# Shaping a nanobody against a bacterial peroxiredoxin

The target, a predicted peroxiredoxin from Hyphomicrobiales, or possibly one domain of it: MHFAISATYGPTDPTRAMLPFIFATSAVQSGDSVTLMLFADAVFTAIEGVGAKLVPVGPPNRYEEIAAHPNVTLMVCKPCVEARGLAASALDKRVKLAGMNEFHAAAKQPDSRVVNF

The starting nanobody: QVQLVESGGGLVQAGGSLRLSCAASGSISDIIRMGWYRQAPGKERELVAAISDEGDSKYYADSVKGRFTISRDNAKNTVYLQMNSLKPEDTAVYYCAAKLENRIGAYWGQGTQVTVSS

Predicted complex (target, then binder):
Amino acid sequence: MHFAISATYGPTDPTRAMLPFIFATSAVQSGDSVTLMLFADAVFTAIEGVGAKLVPVGPPNRYEEIAAHPNVTLMVCKPCVEARGLAASALDKRVKLAGMNEFHAAAKQPDSRVVNF
Amino acid sequence: QVQLVESGGGLVQAGGSLRLSCAASGSISDIIRMGWYRQAPGKERELVAAISDEGDSKYYADSVKGRFTISRDNAKNTVYLQMNSLKPEDTAVYYCAAKLENRIGAYWGQGTQVTVSS
Repeated sequence: MHFAISATYGPTDPTRAMLPFIFATSAVQSGDSVTLMLFADAVFTAIEGVGAKLVPVGPPNRYEEIAAHPNVTLMVCKPCVEARGLAASALDKRVKLAGMNEFHAAAKQPDSRVVNF
Repeated sequence: QVQLVESGGGLVQAGGSLRLSCAASGSISDIIRMGWYRQAPGKERELVAAISDEGDSKYYADSVKGRFTISRDNAKNTVYLQMNSLKPEDTAVYYCAAKLENRIGAYWGQGTQVTVSS
């Protein structure tokens, strides 16, 4: 099955920022595929070197595993990045700049479930 | 379509080494990452190592760091997993996977058995 995951929390709330990655880890360990879209302040997690250094309270940091995972598409909201003055070159090379249309398409796939963080 | 063929599995004593190979063929220009997974009987599939299409980004699971090395040969479209200091806990079927830029889900190989005896 496929999970379309949206995330809105960024590095200023590291525990909430990591929860979508924890869900994604459970999904891929069960053989599911994942689209994880970072919206709003969550786009800051995708800055090169940032996501891997988050220190959540409780859960482990799963950013590197998920960003490297061949069964995961890690998306970053392009209008959100532009509105925040981030250059695309500052982002993790493994992310895909995308928009709501791409997230909607992933969510619409047969056997998709939507999870919002 | 992408086809992935694993080779190099086998039986080895603890402390020994193996090198797995994964040859990719077909529509390979869209591959952006390749990785090695393993699954032991009764366990979930685990990402062991991954490498970007240019080789400049690598990932290793904590359980294999310092023992396993992922690499690629761009001329042969082949990804390798060098497995050193093998332990019985490394016993599993090892699968190669490829992520394409615009496809949901990975392509998977058929797997190669690795058995580490004590």

The site centers on the target's His69–Pro70–Asn71 loop, between a helix carrying Glu64, Glu65 and Ala68 and a strand carrying Val72 and Thr73. Nearby lie His2 and a charged stretch from Asp92 to Lys96. Numbering runs sequentially along each chain, without an antibody scheme.

All structures and binding outcomes here are computed, with no experimental measurement behind them. Each design is made from, and compared with, the best so far, called the incumbent.

## The binder's loops along the helix

Does Arg33Lys, in CDR1, improve binding? No, it is a predicted regression. The binder's arginine rests against target Ala68 and hydrogen-bonds to the backbone of Ala68 and Val72. Lysine bonds to the backbone of Ala67, His69 and Val72 and adds packing against His69 and Pro70, so the contacts alone do not explain the loss. Arginine's broad, flat guanidinium may simply fit better.

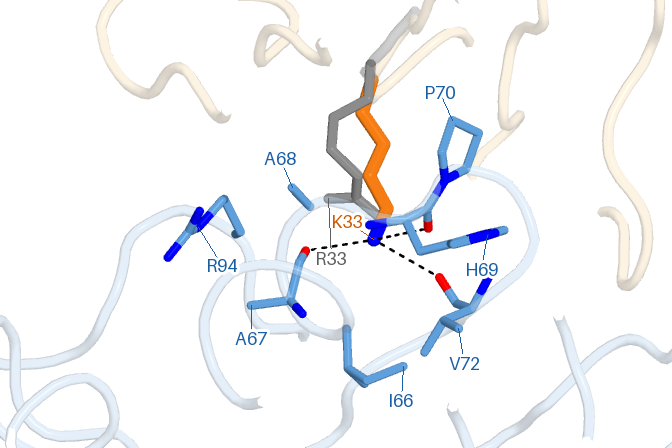
Arg33Lys near target Ala68, His69 and Val72, with the old side chain gray, the new one orange and target residues blue. Dashes in these pictures mark polar contacts in a single prediction; the text goes by what most predictions agree on, which may be fewer bonds.

Suppose we introduce Tyr59Gly in CDR2: what happens to binding? It is predicted to fall sharply. The tyrosine lies against target Glu64, Glu65 and Ala68, and with glycine no reliable complex emerges. Removing the ring probably leaves this helix face uncovered.

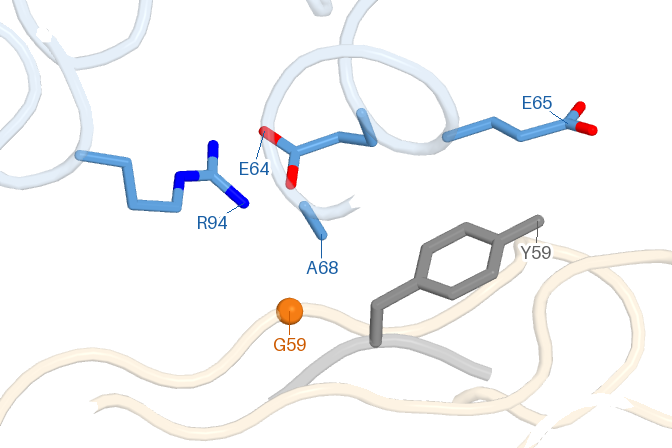
Tyr59Gly beside target Glu64, Glu65 and Ala68.

Does Tyr59Phe/Glu101Leu reduce binding? Yes, the predicted loss is large, and the binder's position becomes uncertain. Phenylalanine keeps the ring but lacks the hydroxyl, while leucine removes a CDR3 charge that only grazes target Lys96. Either substitution could be responsible.

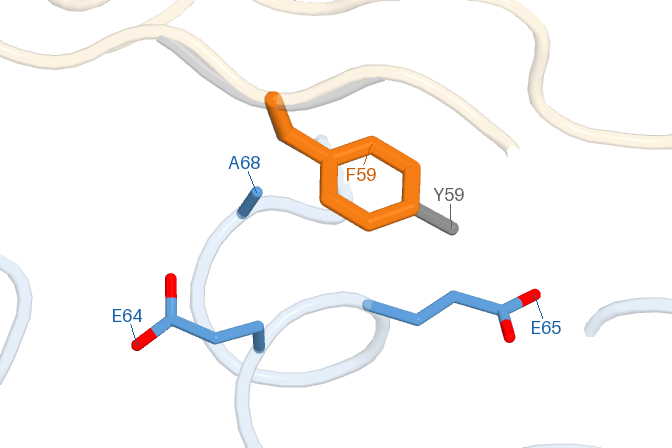
Tyr59Phe, laid onto the earlier design's pose, beside target Glu64, Glu65 and Ala68.

## CDR3 and CDR2 on either side of the central loop

Does binding survive Ile104Gln/Ala106Val intact? No, it is predicted to weaken greatly, with no dependable pose. The binder's Ile104 lies against target His2, Ala106 and Gln109. The binder's own Ala106 sits on target Pro70 and Asn71, with a backbone hydrogen bond to the latter. Glutamine may be too polar for the first spot, or valine too bulky for the second.

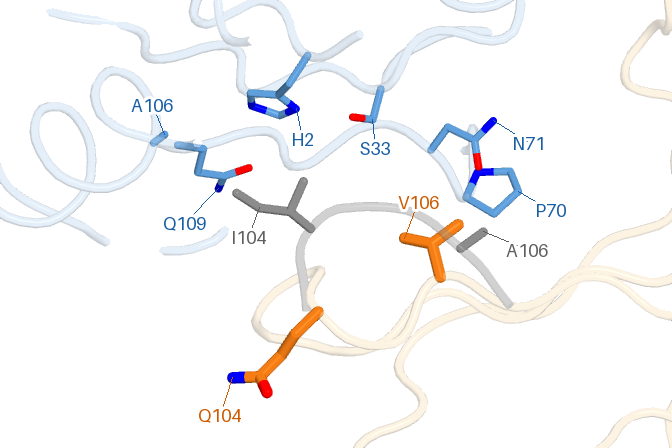
Ile104Gln/Ala106Val near target His2, Pro70, Asn71, Ala106 and Gln109.

Is Asp56Gln/Tyr59His enhancing, neutral or detrimental? Strongly detrimental, by prediction, and the complex is unresolved. Glutamine lacks the charge for Asp56's salt bridge to target Lys93, and histidine offers the helix a smaller, more polar ring. The two effects cannot be separated.

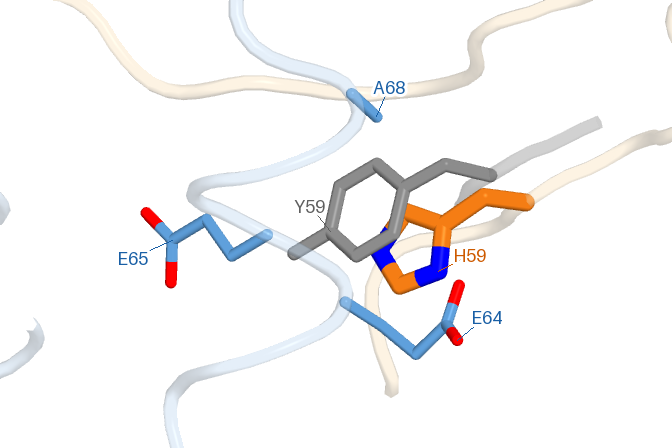
Tyr59His beside target Glu64, Glu65 and Ala68.

Is Tyr59Asn/Lys99Ser an improvement? No, it is a large computed regression, without a trustworthy pose. The binder's Lys99 lies along target Pro70 and Thr73 and hydrogen-bonds to Thr73. Serine probably cannot reach that far, and asparagine gives up the ring at 59 as well.

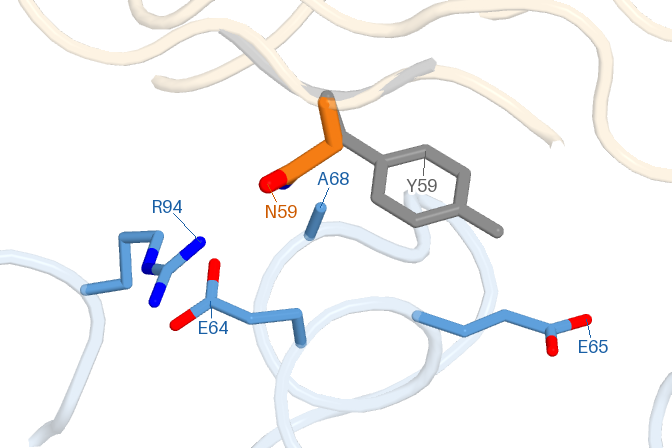
Tyr59Asn, laid onto the earlier design's pose, near target Glu64, Glu65 and Ala68.

What happens to binding with Asp56Glu/Lys99Phe? Predicted binding drops steeply, and no convincing arrangement is found. Glutamate retains the charge that pairs with target Lys93, though at a longer reach. Phenylalanine cannot make lysine's hydrogen bond to target Thr73, which makes it a plausible but unproven cause.

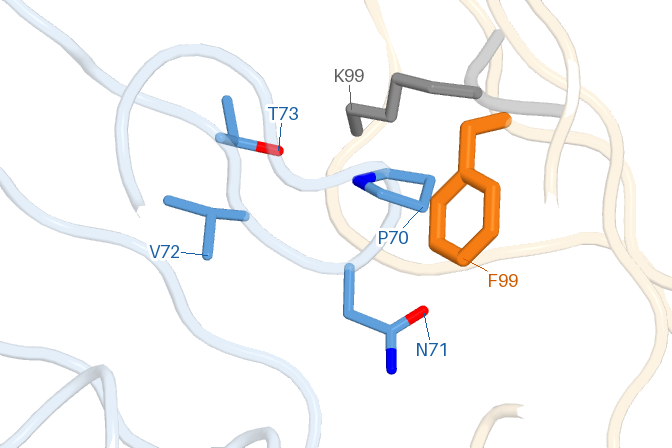
Lys99Phe near target Pro70, Asn71 and Thr73.

Does Asp56Arg/Lys99Asn reduce binding? Yes, heavily, according to the prediction, which again cannot place the binder. Arginine puts a positive charge where aspartate paired with target Lys93. Asparagine can hydrogen-bond, but lacks the long carbon chain that lysine lays against target Pro70.

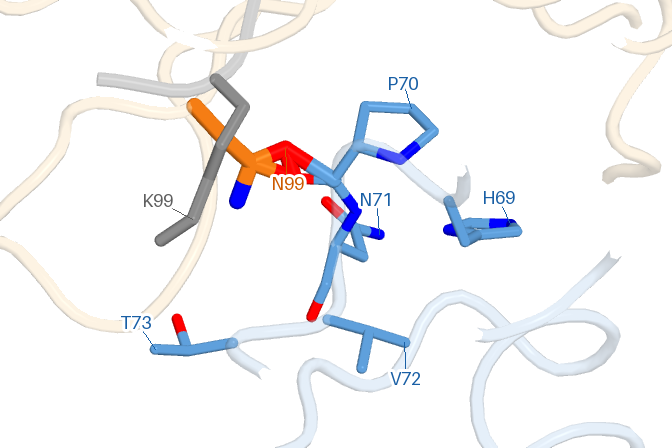
Lys99Asn near target Pro70, Val72 and Thr73.

## Target Pro70 and the neighboring strands

Does binding come through Gly35Thr intact? No, it is predicted to weaken severely, leaving no settled pose. This CDR1 glycine only brushes target Pro70. A branched side chain may crowd the proline or disturb the nanobody's own packing.

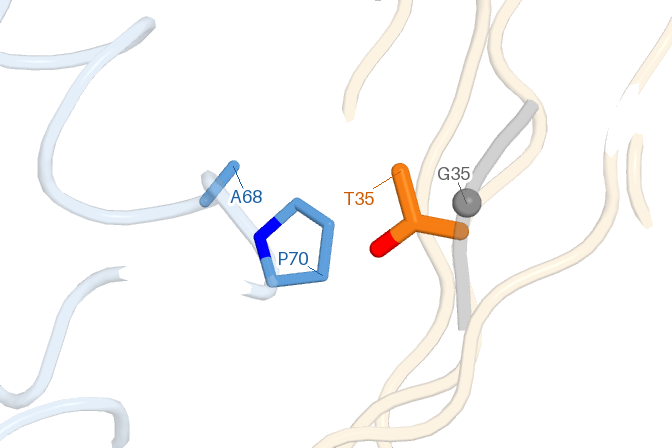
Gly35Thr near target Ala68 and Pro70.

How should we classify the binder substitution Ala106Gln: enhancing, neutral or detrimental? It is predicted to be highly detrimental, and the pose is uncertain. Alanine fits against target Pro70 while its backbone bonds to Asn71. Glutamine, like valine earlier, may be too large for so close an approach.

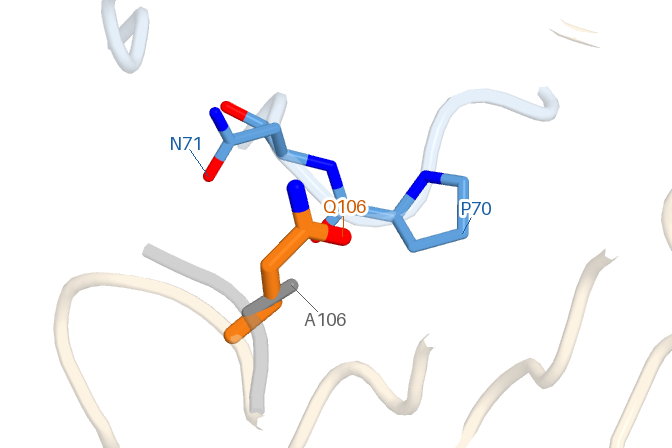
Binder Ala106Gln, laid onto the earlier design's pose, beside target Pro70 and Asn71.

Does Gly35Ser/Ile104Met improve binding? No, the modelled regression is large, with no credible complex. Serine again adds a side chain near target Pro70, while methionine replaces the branched residue beside target His2 with a more flexible one. The threonine result casts suspicion on position 35, without clearing methionine.

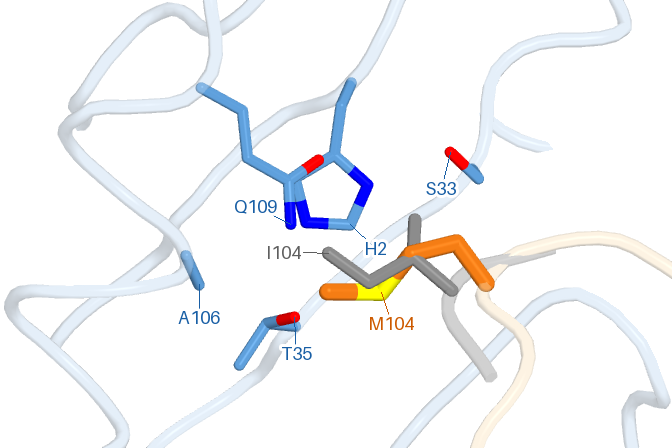
Ile104Met near target His2, Ala106 and Gln109.

If we introduce Asn102Glu/Ile104Leu, what becomes of binding? Predicted binding increases, and this design becomes the incumbent. Leucine keeps isoleucine's contacts with target His2, Ala106 and Gln109. Asparagine's hydrogen bond to target Lys96 disappears, and glutamate finds no stable partner in this model. The contacts do not explain the gain, though a better leucine fit or longer-range attraction to Lys96 might.

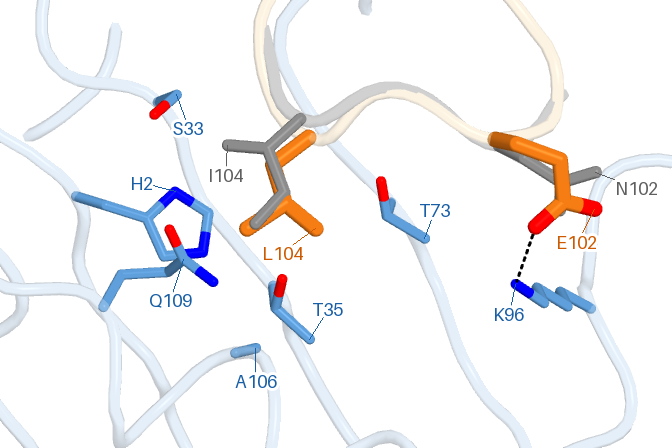
Asn102Glu/Ile104Leu near target His2, Lys96, Ala106 and Gln109.

## Around target Ala68 and His2

Does Ser52Phe, in CDR2, reduce binding? Yes, the predicted reduction is large. Serine has no lasting target contact, whereas phenylalanine presses against target Ala68 and Arg94. The binder's Arg33 gains a hydrogen bond to the backbone of target His69, but framework Arg45 loses its backbone bond to target Gln29. The ring may shift the whole binder, so filling a space can carry a cost elsewhere.

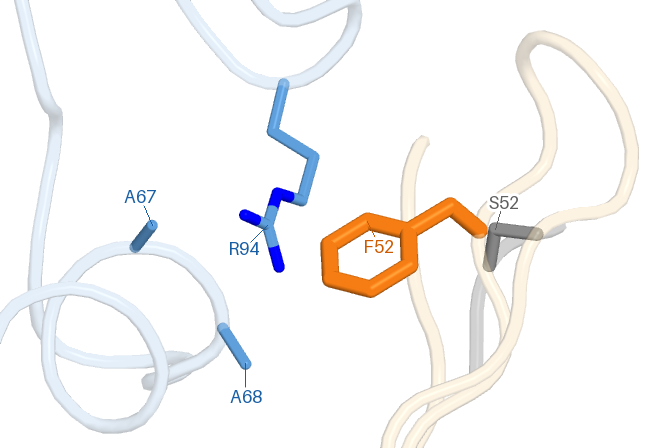
Ser52Phe beside target Ala67, Ala68 and Arg94.

Does binding survive Arg33Lys intact in this new incumbent? No, it is predicted to weaken. As before, lysine trades the backbone bond to target Ala68 for bonds to Ala67 and His69, keeping the one to Val72. The preference for arginine thus holds in both backgrounds.

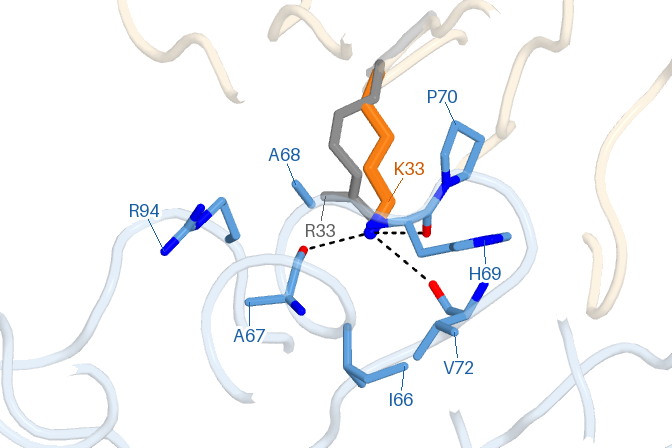
Arg33Lys near target Ala67, Ala68, His69 and Val72.

Is Ala97Tyr/Leu104Gln enhancing, neutral or detrimental? The prediction is strongly detrimental, with no reliable placement. The binder's Ala97 touches target Pro70, where tyrosine probably lacks room. Glutamine again replaces a hydrophobic side chain beside target His2 and Ala106, although it is never tested alone.

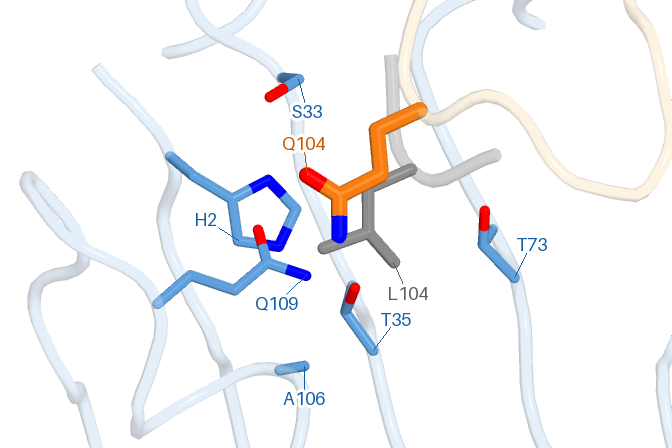
Leu104Gln near target His2, Ala106 and Gln109.

Does Ile28Val/Ser52Phe improve on the incumbent? No, predicted binding is far poorer, and the pose is unresolved. Neither original binder residue holds a target contact. Phenylalanine alone was already costly, so it may account for the loss, and valine evidently does not rescue it.

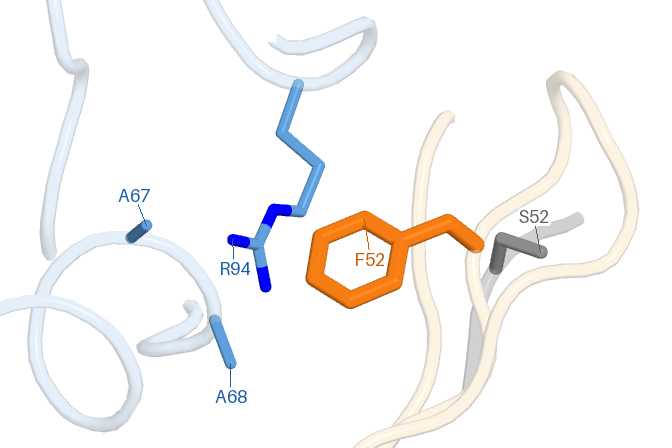
Ser52Phe near target Ala67, Ala68 and Arg94.

## The charged patch and the central proline

What does Gly55Asp/Ser57Arg do to binding? Computed binding increases, making this the incumbent. The binder's Ser57 only skims target Arg94, but arginine forms salt bridges with target Glu48, Glu64 and Asp92. It also lies against Arg94, whose like charge the surrounding acids may offset. Asp55 lightly touches target Lys93, where glycine had no steady contact.

Elsewhere, the binder's Ser52 now meets target Arg94, and Arg33 moves a backbone hydrogen bond from target Val72 to His69. The salt bridges are the likeliest source of the gain, but neither substitution is tested alone.

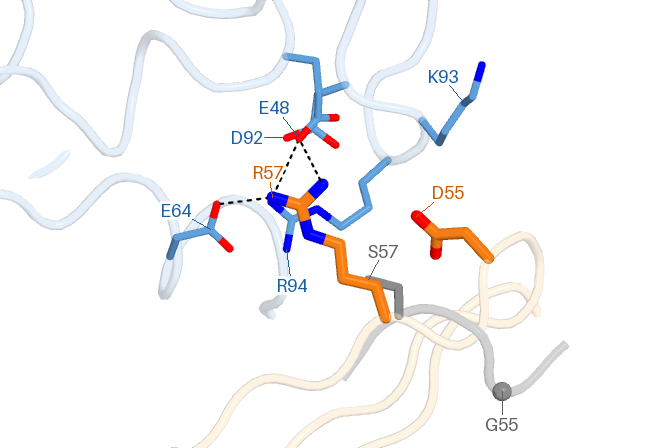
Gly55Asp/Ser57Arg among target Glu48, Glu64, Asp92, Lys93 and Arg94.

Does Ala97Gly reduce binding? No, it is predicted to increase it, and the substitution is kept. Without the methyl group, position 97 only just reaches target Pro70. The binder's Arg45 gains packing against target Gln29 and Gly31, and its Trp108 against target His69. Meanwhile, binder Tyr37 loses its hydrogen bond and packing with His69, and Leu104 loses target Gln109. The extra room may let the nanobody seat itself more comfortably, consistent with the poor showing of the design carrying tyrosine here.

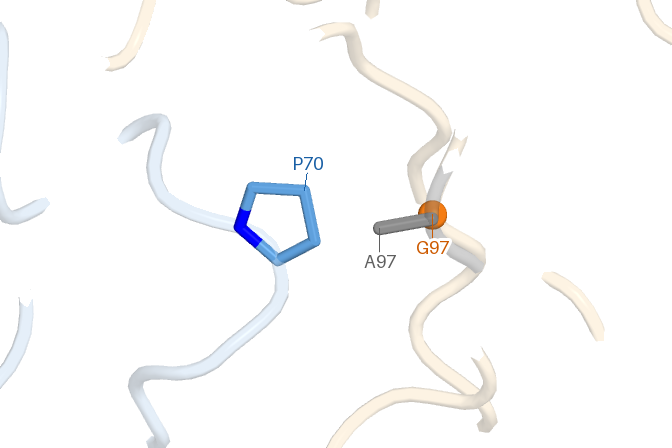
Ala97Gly beside target Pro70.

## What the target favors

The best design overall carries Gly55Asp/Ser57Arg/Ala97Gly/Asn102Glu/Ile104Leu: QVQLVESGGGLVQAGGSLRLSCAASGSISDIIRMGWYRQAPGKERELVAAISDEDDRKYYADSVKGRFTISRDNAKNTVYLQMNSLKPEDTAVYYCGAKLEERLGAYWGQGTQVTVSS

It is predicted to bind far better than the start, with a confidently modelled interface. In this model, the binder's Glu102 forms a salt bridge with target Lys96, and Leu104 makes a backbone hydrogen bond to target Thr73.

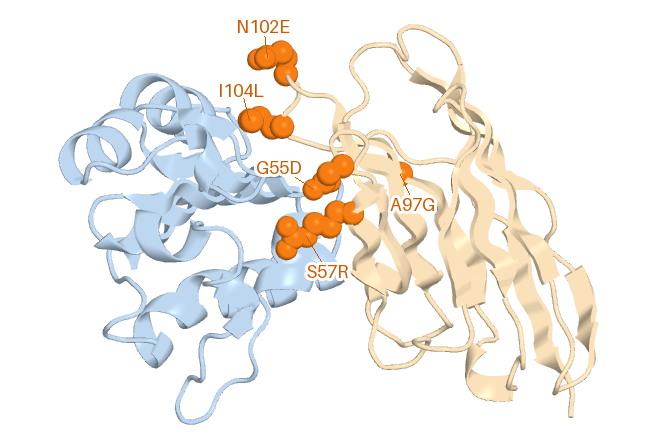
The final complex, target pale blue and binder pale orange, with side chains that differ from the start as orange spheres.

The predictions favor small binder residues around target Pro70: glycine at 35 and 97, and alanine at 106. Framework Leu47 and Trp108 help cover that loop. Along the helix, they favor Arg33 for bonding to the target backbone, Tyr59 for its ring, and a small Ser52.

Evidence from paired substitutions is less certain, but it favors Lys99 reaching target Thr73 and a branched hydrophobic residue at 104, beside target His2. It also favors complementary charges: binder Arg57 in the acidic cluster, acidic residues at 55 and 56 near target Lys93, and Glu102 near target Lys96.

The predictions argue against bulk near Pro70, phenylalanine at 52, lysine at 33 and stripping the side chain from 59. A new contact is no guarantee of stronger predicted binding, and on this target making room can matter more than filling it.